Engineer: The target is the flagellar motor switch protein FliG C-terminal domain-containing protein from Gammaproteobacteria: MEVSAHKTKSGEYQLEIGPVTFELTADATAALSKVISQRLSQSGLDAENLHRKLKAYRAVANKLAYADDAIIQKFSTQLAPEQLITLVRLADGDSLYNKVARNLSKQNRRQFEDDFNGLNKITEHAACLHMEQIVPLIKKTAQEQKALQEINDTG

The starting design is a 77-residue minibinder: MTPEEREKLEEKLEKLDAEFDKRMDEYLEAIDDPDASDREIHRRGRKFYRALNAFGPVMPRYGAAEAEAEEERRRRR

Folding the sequences together gives this model.
Amino acid sequence: MEVSAHKTKSGEYQLEIGPVTFELTADATAALSKVISQRLSQSGLDAENLHRKLKAYRAVANKLAYADDAIIQKFSTQLAPEQLITLVRLADGDSLYNKVARNLSKQNRRQFEDDFNGLNKITEHAACLHMEQIVPLIKKTAQEQKALQEINDTG
Amino acid sequence: MTPEEREKLEEKLEKLDAEFDKRMDEYLEAIDDPDASDREIHRRGRKFYRALNAFGPVMPRYGAAEAEAEEERRRRR
């Protein structure tokens, strides 16, 4: 069965599936692409684009190794275990791992270390999805912590 | 690390952060865009990594300064 899609002059999309042709608006085409990607457990990215995103996200994780401890403490408590481990595993070396670990209570540190050793099946696709959610949270946390720091520094 | 030196470093980091965030968003947008050419994706990637590399000279100094300041606050109480 042959499948093709192309953009028409009107800006709509013509989708052909074997003998059947569909004309879809741009919005309908976008919605369909999203659903298909989700059903296939894919983001619609090829392997090269997946690795481009992971490399960019690794840069974010590496940058966090230099962040204020207060920022680390706050987002560490807000992330699910798999999200936190994804972030830490994505970073080069062990700088971020050690920074997170030293900012946890003894009990929470043991749990973090157990999670790190136990959650070893995070796929590249899952890592990308996690980082898509994590990055906005890191930005928000950094903004909030900077505002609090300025209040404390004035007092 | 004087307070003046710290303030100037923080201003520079704030500007670098804004540029990094902008270029990251633009790069990720192009990667996800099915209509974006390889050339456009590569161009935005170069801008992103240039923005990232601008942190290199500054980031170790900032991290060290923040650790020293935190130790000082802890000791002063």

How does it sit?

Analyst: Every structure and outcome here is a model's prediction, not an experimental measurement. Two binder helices cover a hydrophobic patch around target A56, Y57, A59 and V60, using residues such as F20, M24, L28 and F48. Around it, binder E14, D17, D25, D32 and D38 form salt bridges with target K146, K63, K139, K53 and R52, respectively. This design is the initial template, meaning the best so far, against which each variant is judged.

Engineer: Would M24->F, L28->F, H42->D and F55->W make it bind any differently?

Analyst: Yes, more strongly, by prediction. M24 touches target V60, whereas F24 also reaches target A56, Y57 and V135. F28 adds target A56, W55 adds target Y66, and D42 gains a salt bridge to target R52. Larger rings probably cover the patch better, though no edit can be credited alone. All four enter the template.

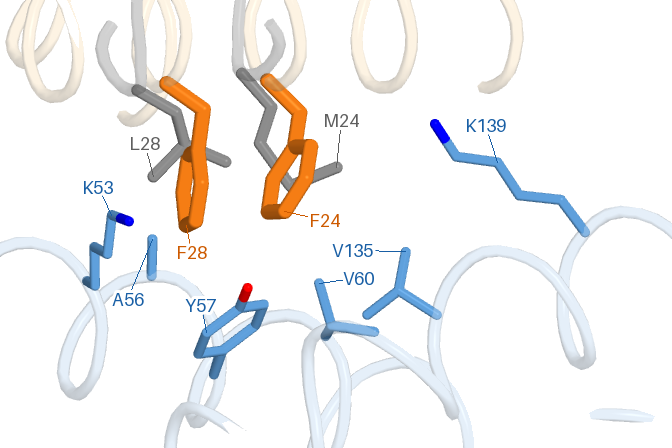
M24->F and L28->F near target K53, A56, Y57, V60 and V135, with old side chains gray, new ones orange and target residues blue. Each close-up shows one of several predicted models, with close polar atoms joined by dashes; only those that persist from model to model count as bonds in the text.

Engineer: How do D17->E, F20->Y, F24->Y and Y49->F alter the interaction?

Analyst: It is predicted to diminish. The binder shifts, E17 loses the bridge to target K63, Y20 only grazes target V60, and Y24 keeps just target V135. F49 still packs but lacks the hydrogen bond to the backbone of target A56. The added hydroxyls may suit the hydrophobic patch poorly. The template stands.

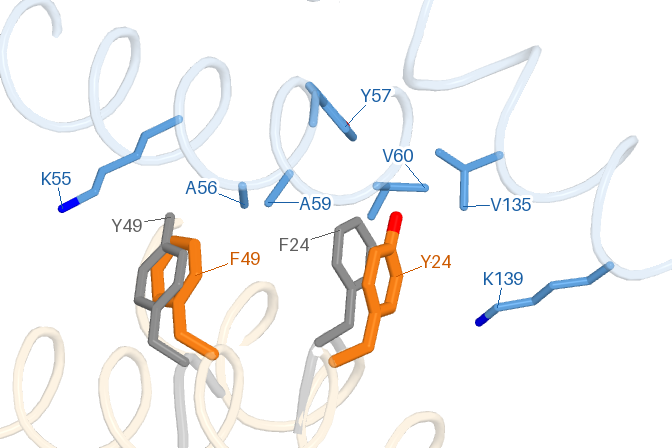
F24->Y and Y49->F near target K55, A56, Y57, V60 and V135.

Engineer: Can D21->I, Y27->L, D32->E and Y49->I be regarded as beneficial?

Analyst: No, they are predicted to be highly detrimental and are dropped. In the template, Y27 and Y49 contact target A56, and D32 pairs with target K53. The variant cannot be placed reliably on the target, so its contacts offer no explanation.

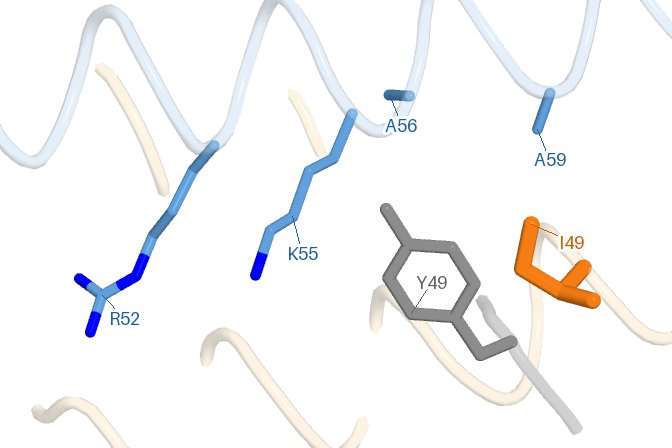
Y49->I with target R52, K55, A56 and A59.

Engineer: Does binding rise after F24->L, W55->F, G56->N and M59->G?

Analyst: No, predicted binding falls steeply. In a shifted pose, L24 merely brushes target V135, and positions 55 and 59 let go of target Y66. N56 offers only a glancing contact with target K63. The smaller side chains at 24, 55 and 59 probably leave too much surface uncovered.

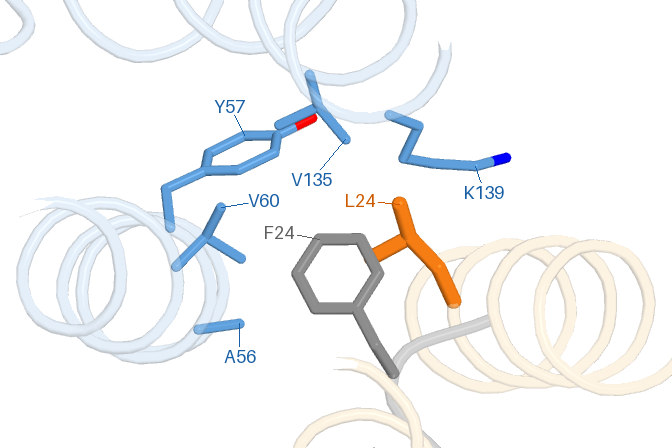
F24->L near target A56, Y57, V60 and V135.

Engineer: Which word fits binding with D17->T: stronger or weaker?

Analyst: Weaker, as modelled. Neutral threonine cannot replace the salt bridge to target K63. The binder also moves, taking F20 off target K63 and F24 off target V60, which suggests that the bridge helps align the neighboring rings. D17 stays.

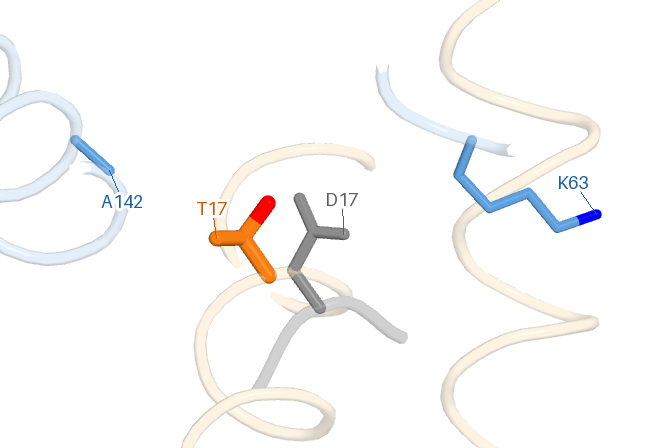
D17->T near target K63 and A142.

Engineer: Is the F48->Y variant a stronger binder?

Analyst: No, it is expected to bind about as well. Either ring rests against target A56 and A59, and tyrosine adds a hydrogen bond to the backbone of target A56. That bond may only repay the cost of taking the hydroxyl out of water. The template keeps F48.

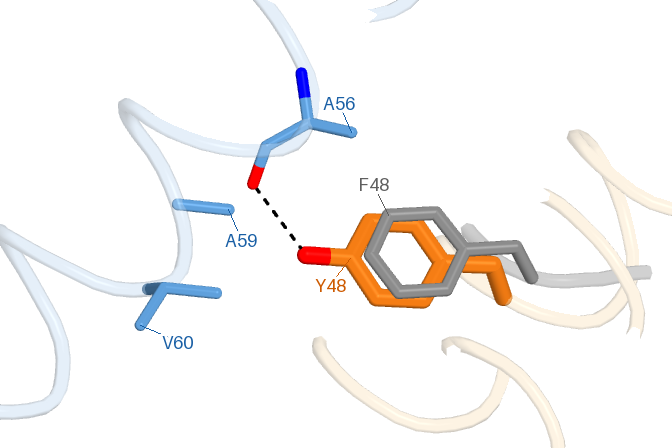
F48->Y near target A56, A59 and V60.

Engineer: Would I41->W bind any differently from the template?

Analyst: Yes, more weakly, in the prediction. Both side chains lie against target R52, but the pose changes, perhaps to accommodate the bulky indole. Binder D21 gains a bridge to target K139, while D17 and F20 lose target K63 and F24 loses target V60. I41 is retained.

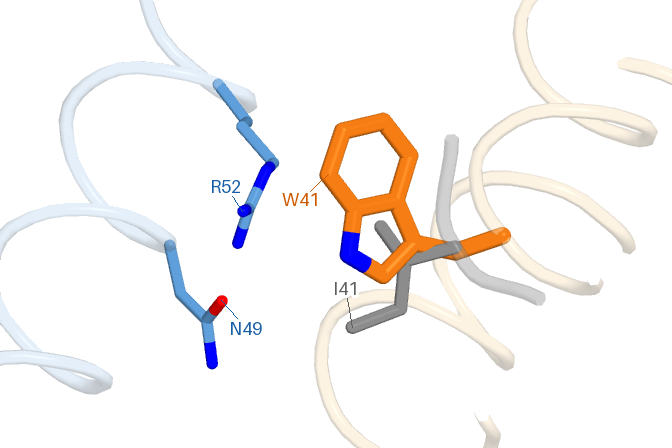
I41->W near target N49 and R52.

Engineer: What does D35->T do to the interaction?

Analyst: It leaves the computed interaction essentially unaltered. Neither side chain at this loop position holds on to the target. Elsewhere, binder P60 slips off target Y66 at no evident cost. The edit is not kept.

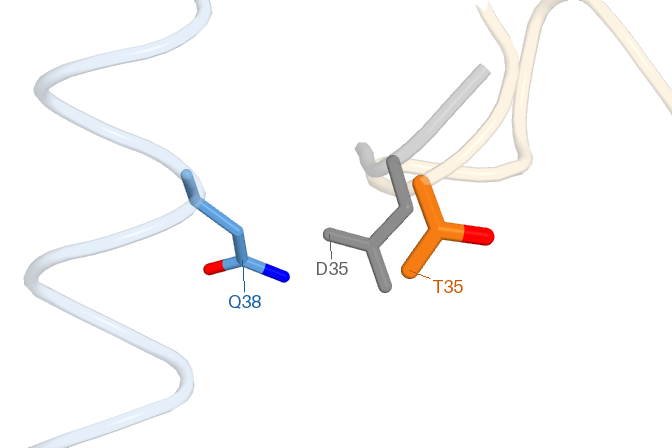
D35->T with target Q38.

Engineer: Are E10->K, E14->L, F48->M and E66->Y beneficial for engaging the target?

Analyst: No, together they are predicted to be inconsequential. K10 turns a repulsion from target D153 into a salt bridge. L14 escapes the like charge of target E150 but gives up the bridge to target K146. M48 loses target A59, and binder Y66 finds no lasting partner. Gains and losses may cancel, and the template is unchanged.

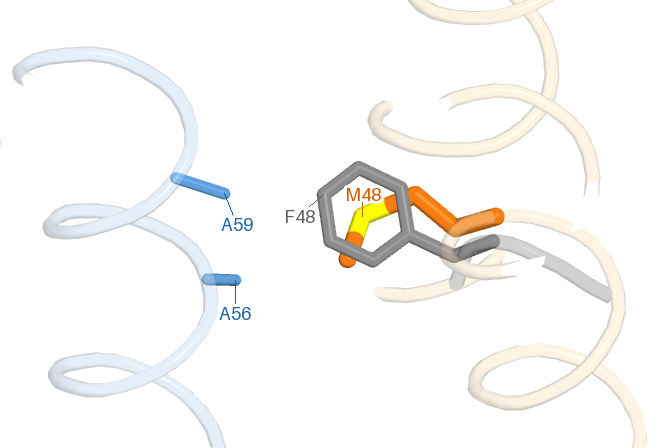
F48->M near target A56 and A59.

Engineer: Does binding go up with D25->K, F28->M, R39->E and Y49->G?

Analyst: No, modelled binding drops sharply. K25 puts a positive charge where aspartate pairs with target K139, M28 keeps only target K53, and G49 gives up tyrosine's packing and hydrogen bond. Position 39 has no stable contact either way. The binder shifts, losing contacts with target V60 and K63 too, so the damage appears to spread beyond the edited sites.

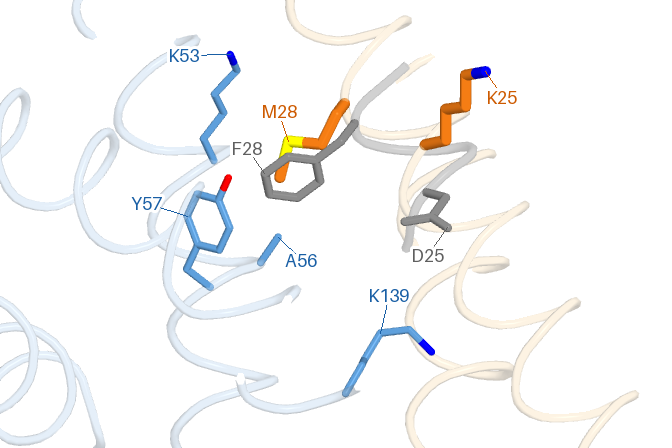
F28->M and D25->K near target K53, A56, Y57 and K139.

Engineer: Stronger or weaker with P60->K?

Analyst: Stronger, by prediction. The contacts do not explain it, since proline rests on target Y66 and lysine hardly reaches it. One possibility is that removing proline, which lacks the backbone NH for a helical hydrogen bond, steadies the binder's second helix. K60 joins the template.

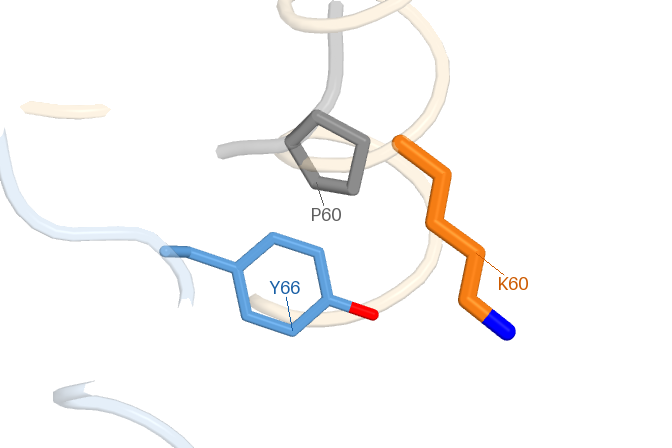
P60->K near target Y66.

Engineer: Do F20->D, F24->W, I31->Y and D32->S make a stronger binder?

Analyst: No, it is predicted to be much weaker. D20 loses the ring's packing against target V60 and K63, W24 loses target V60, and S32 drops the bridge to target K53. The pose moves, and Y31 adds a hydrogen bond to that lysine's backbone. Replacing a ring with a charge beside a hydrophobic patch is plausibly part of the cost. None is kept.

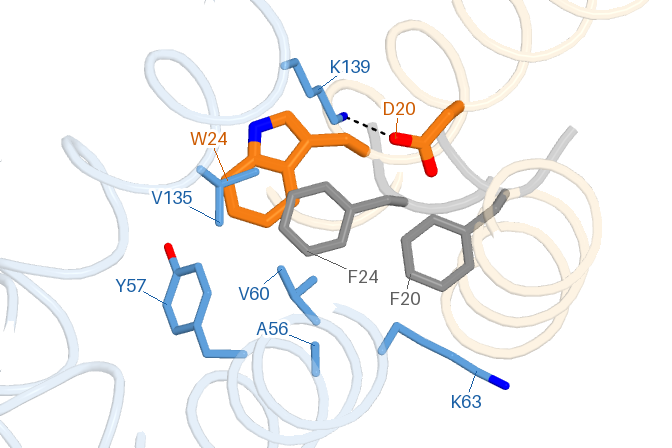
F24->W and F20->D near target Y57, V60, K63 and V135.

Engineer: Would M59->A change how it binds the target?

Analyst: No, predicted binding is essentially the same. Alanine still touches target Y66, and binder L52 picks up target A59. Methionine's length seems dispensable here, though the template retains it.

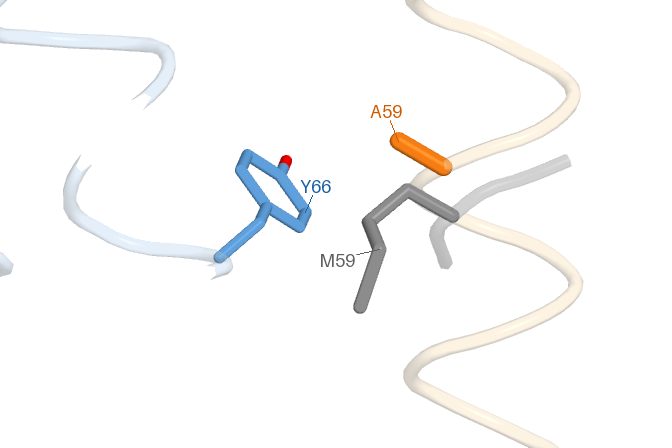
M59->A near target Y66.

Engineer: How is the interaction affected by F28->V, D38->N, I41->Y and Y49->V?

Analyst: It is greatly diminished in the model. The binder repositions, V28 only skims target K53, and V49 loses target K55 and A56. Y41 still meets target R52, but neutral N38 cannot keep the salt bridge there. Valine is probably too short to replace either ring, and it also favors helices less.

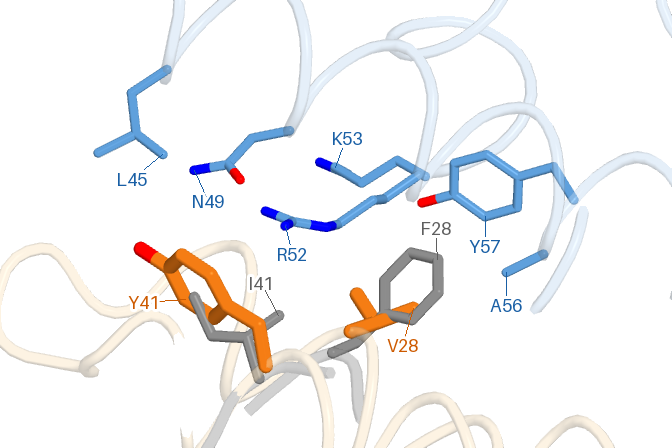
F28->V and I41->Y near target N49, R52, K53, A56 and Y57.

Engineer: Can E71->A be counted as beneficial?

Analyst: No, it is computed to be inconsequential. Neither glutamate nor alanine makes a persistent target contact from this part of the second helix, which likely explains the indifference. E71 remains.

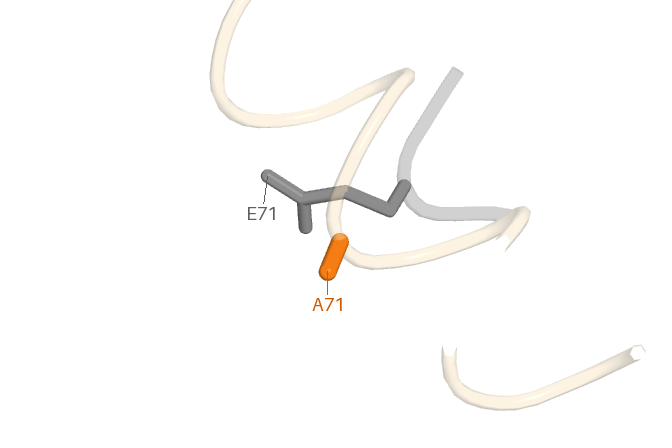
E71->A, with no target residue near enough to draw.

Engineer: Does binding rise after D38->E?

Analyst: No, it stays flat in the prediction. E38 loses the bridge to target R52 and remains near the like charge of target E48, while binder F24 picks up target A56. Binder D42 also pairs with that arginine, which may cushion the loss. D38 stays.

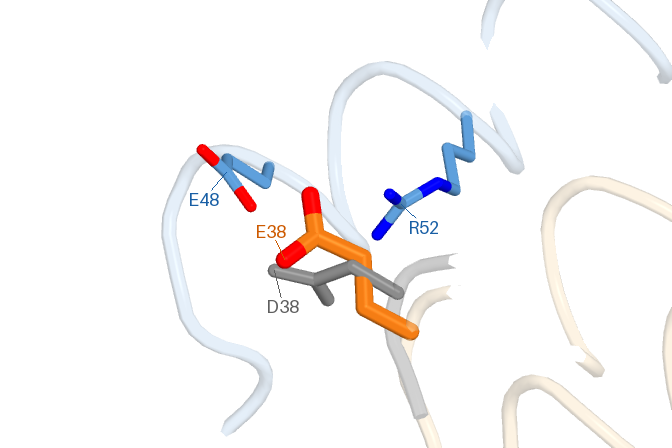
D38->E near target E48 and R52.

Engineer: Is binding stronger or weaker with D25->I, F28->K, D42->W and W55->E?

Analyst: Far weaker, as predicted. I25 loses the bridge to target K139, and K28 scarcely reaches target K53 and Y57. Target R52 loses its bridges from both positions 42 and 38. E55 gains one to target K63 but leaves target Y66, and that new pair apparently cannot offset the lost bridges and ring packing.

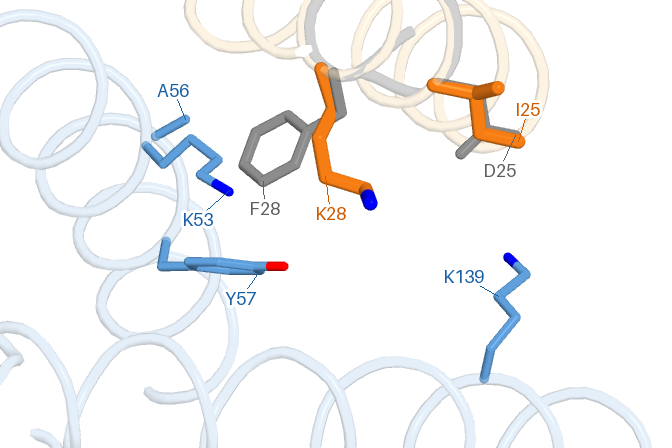
F28->K and D25->I near target K53, A56, Y57 and K139.

Engineer: Which design is best overall?

Analyst: The one carrying M24->F, L28->F, H42->D, F55->W and P60->K. It is predicted to bind far better than the start, with a confidently modelled interface: MTPEEREKLEEKLEKLDAEFDKRFDEYFEAIDDPDASDREIDRRGRKFYRALNAWGPVMKRYGAAEAEAEEERRRRR

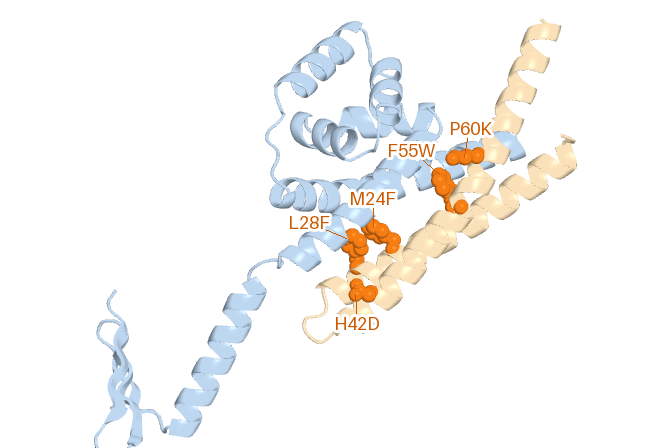
The final complex, with the target pale blue, the binder pale orange and side chains that differ from the start as orange spheres.

Engineer: What does this target want from a binder?

Analyst: The predictions favor an aromatic center with an acidic rim. Phenylalanines at binder 20, 24 and 28 cover the patch around target A56, Y57, V60 and V135. Y49 supplies packing and a hydrogen bond to the target backbone, and W55 spans target K63 and Y66. These preferences come from grouped edits, so individual contributions are uncertain.

On the rim, they favor aspartates at binder 17, 25 and 32 facing target K63, K139 and K53, and an acid facing target R52. D17 has the most direct support. Lysine is preferred to proline at binder 60, while tyrosine at 48 and alanine at 59 are tolerated. They disfavor tryptophan at binder 41, and combinations that shrink the central rings, replace them with charges or strip away the rim's salt bridges.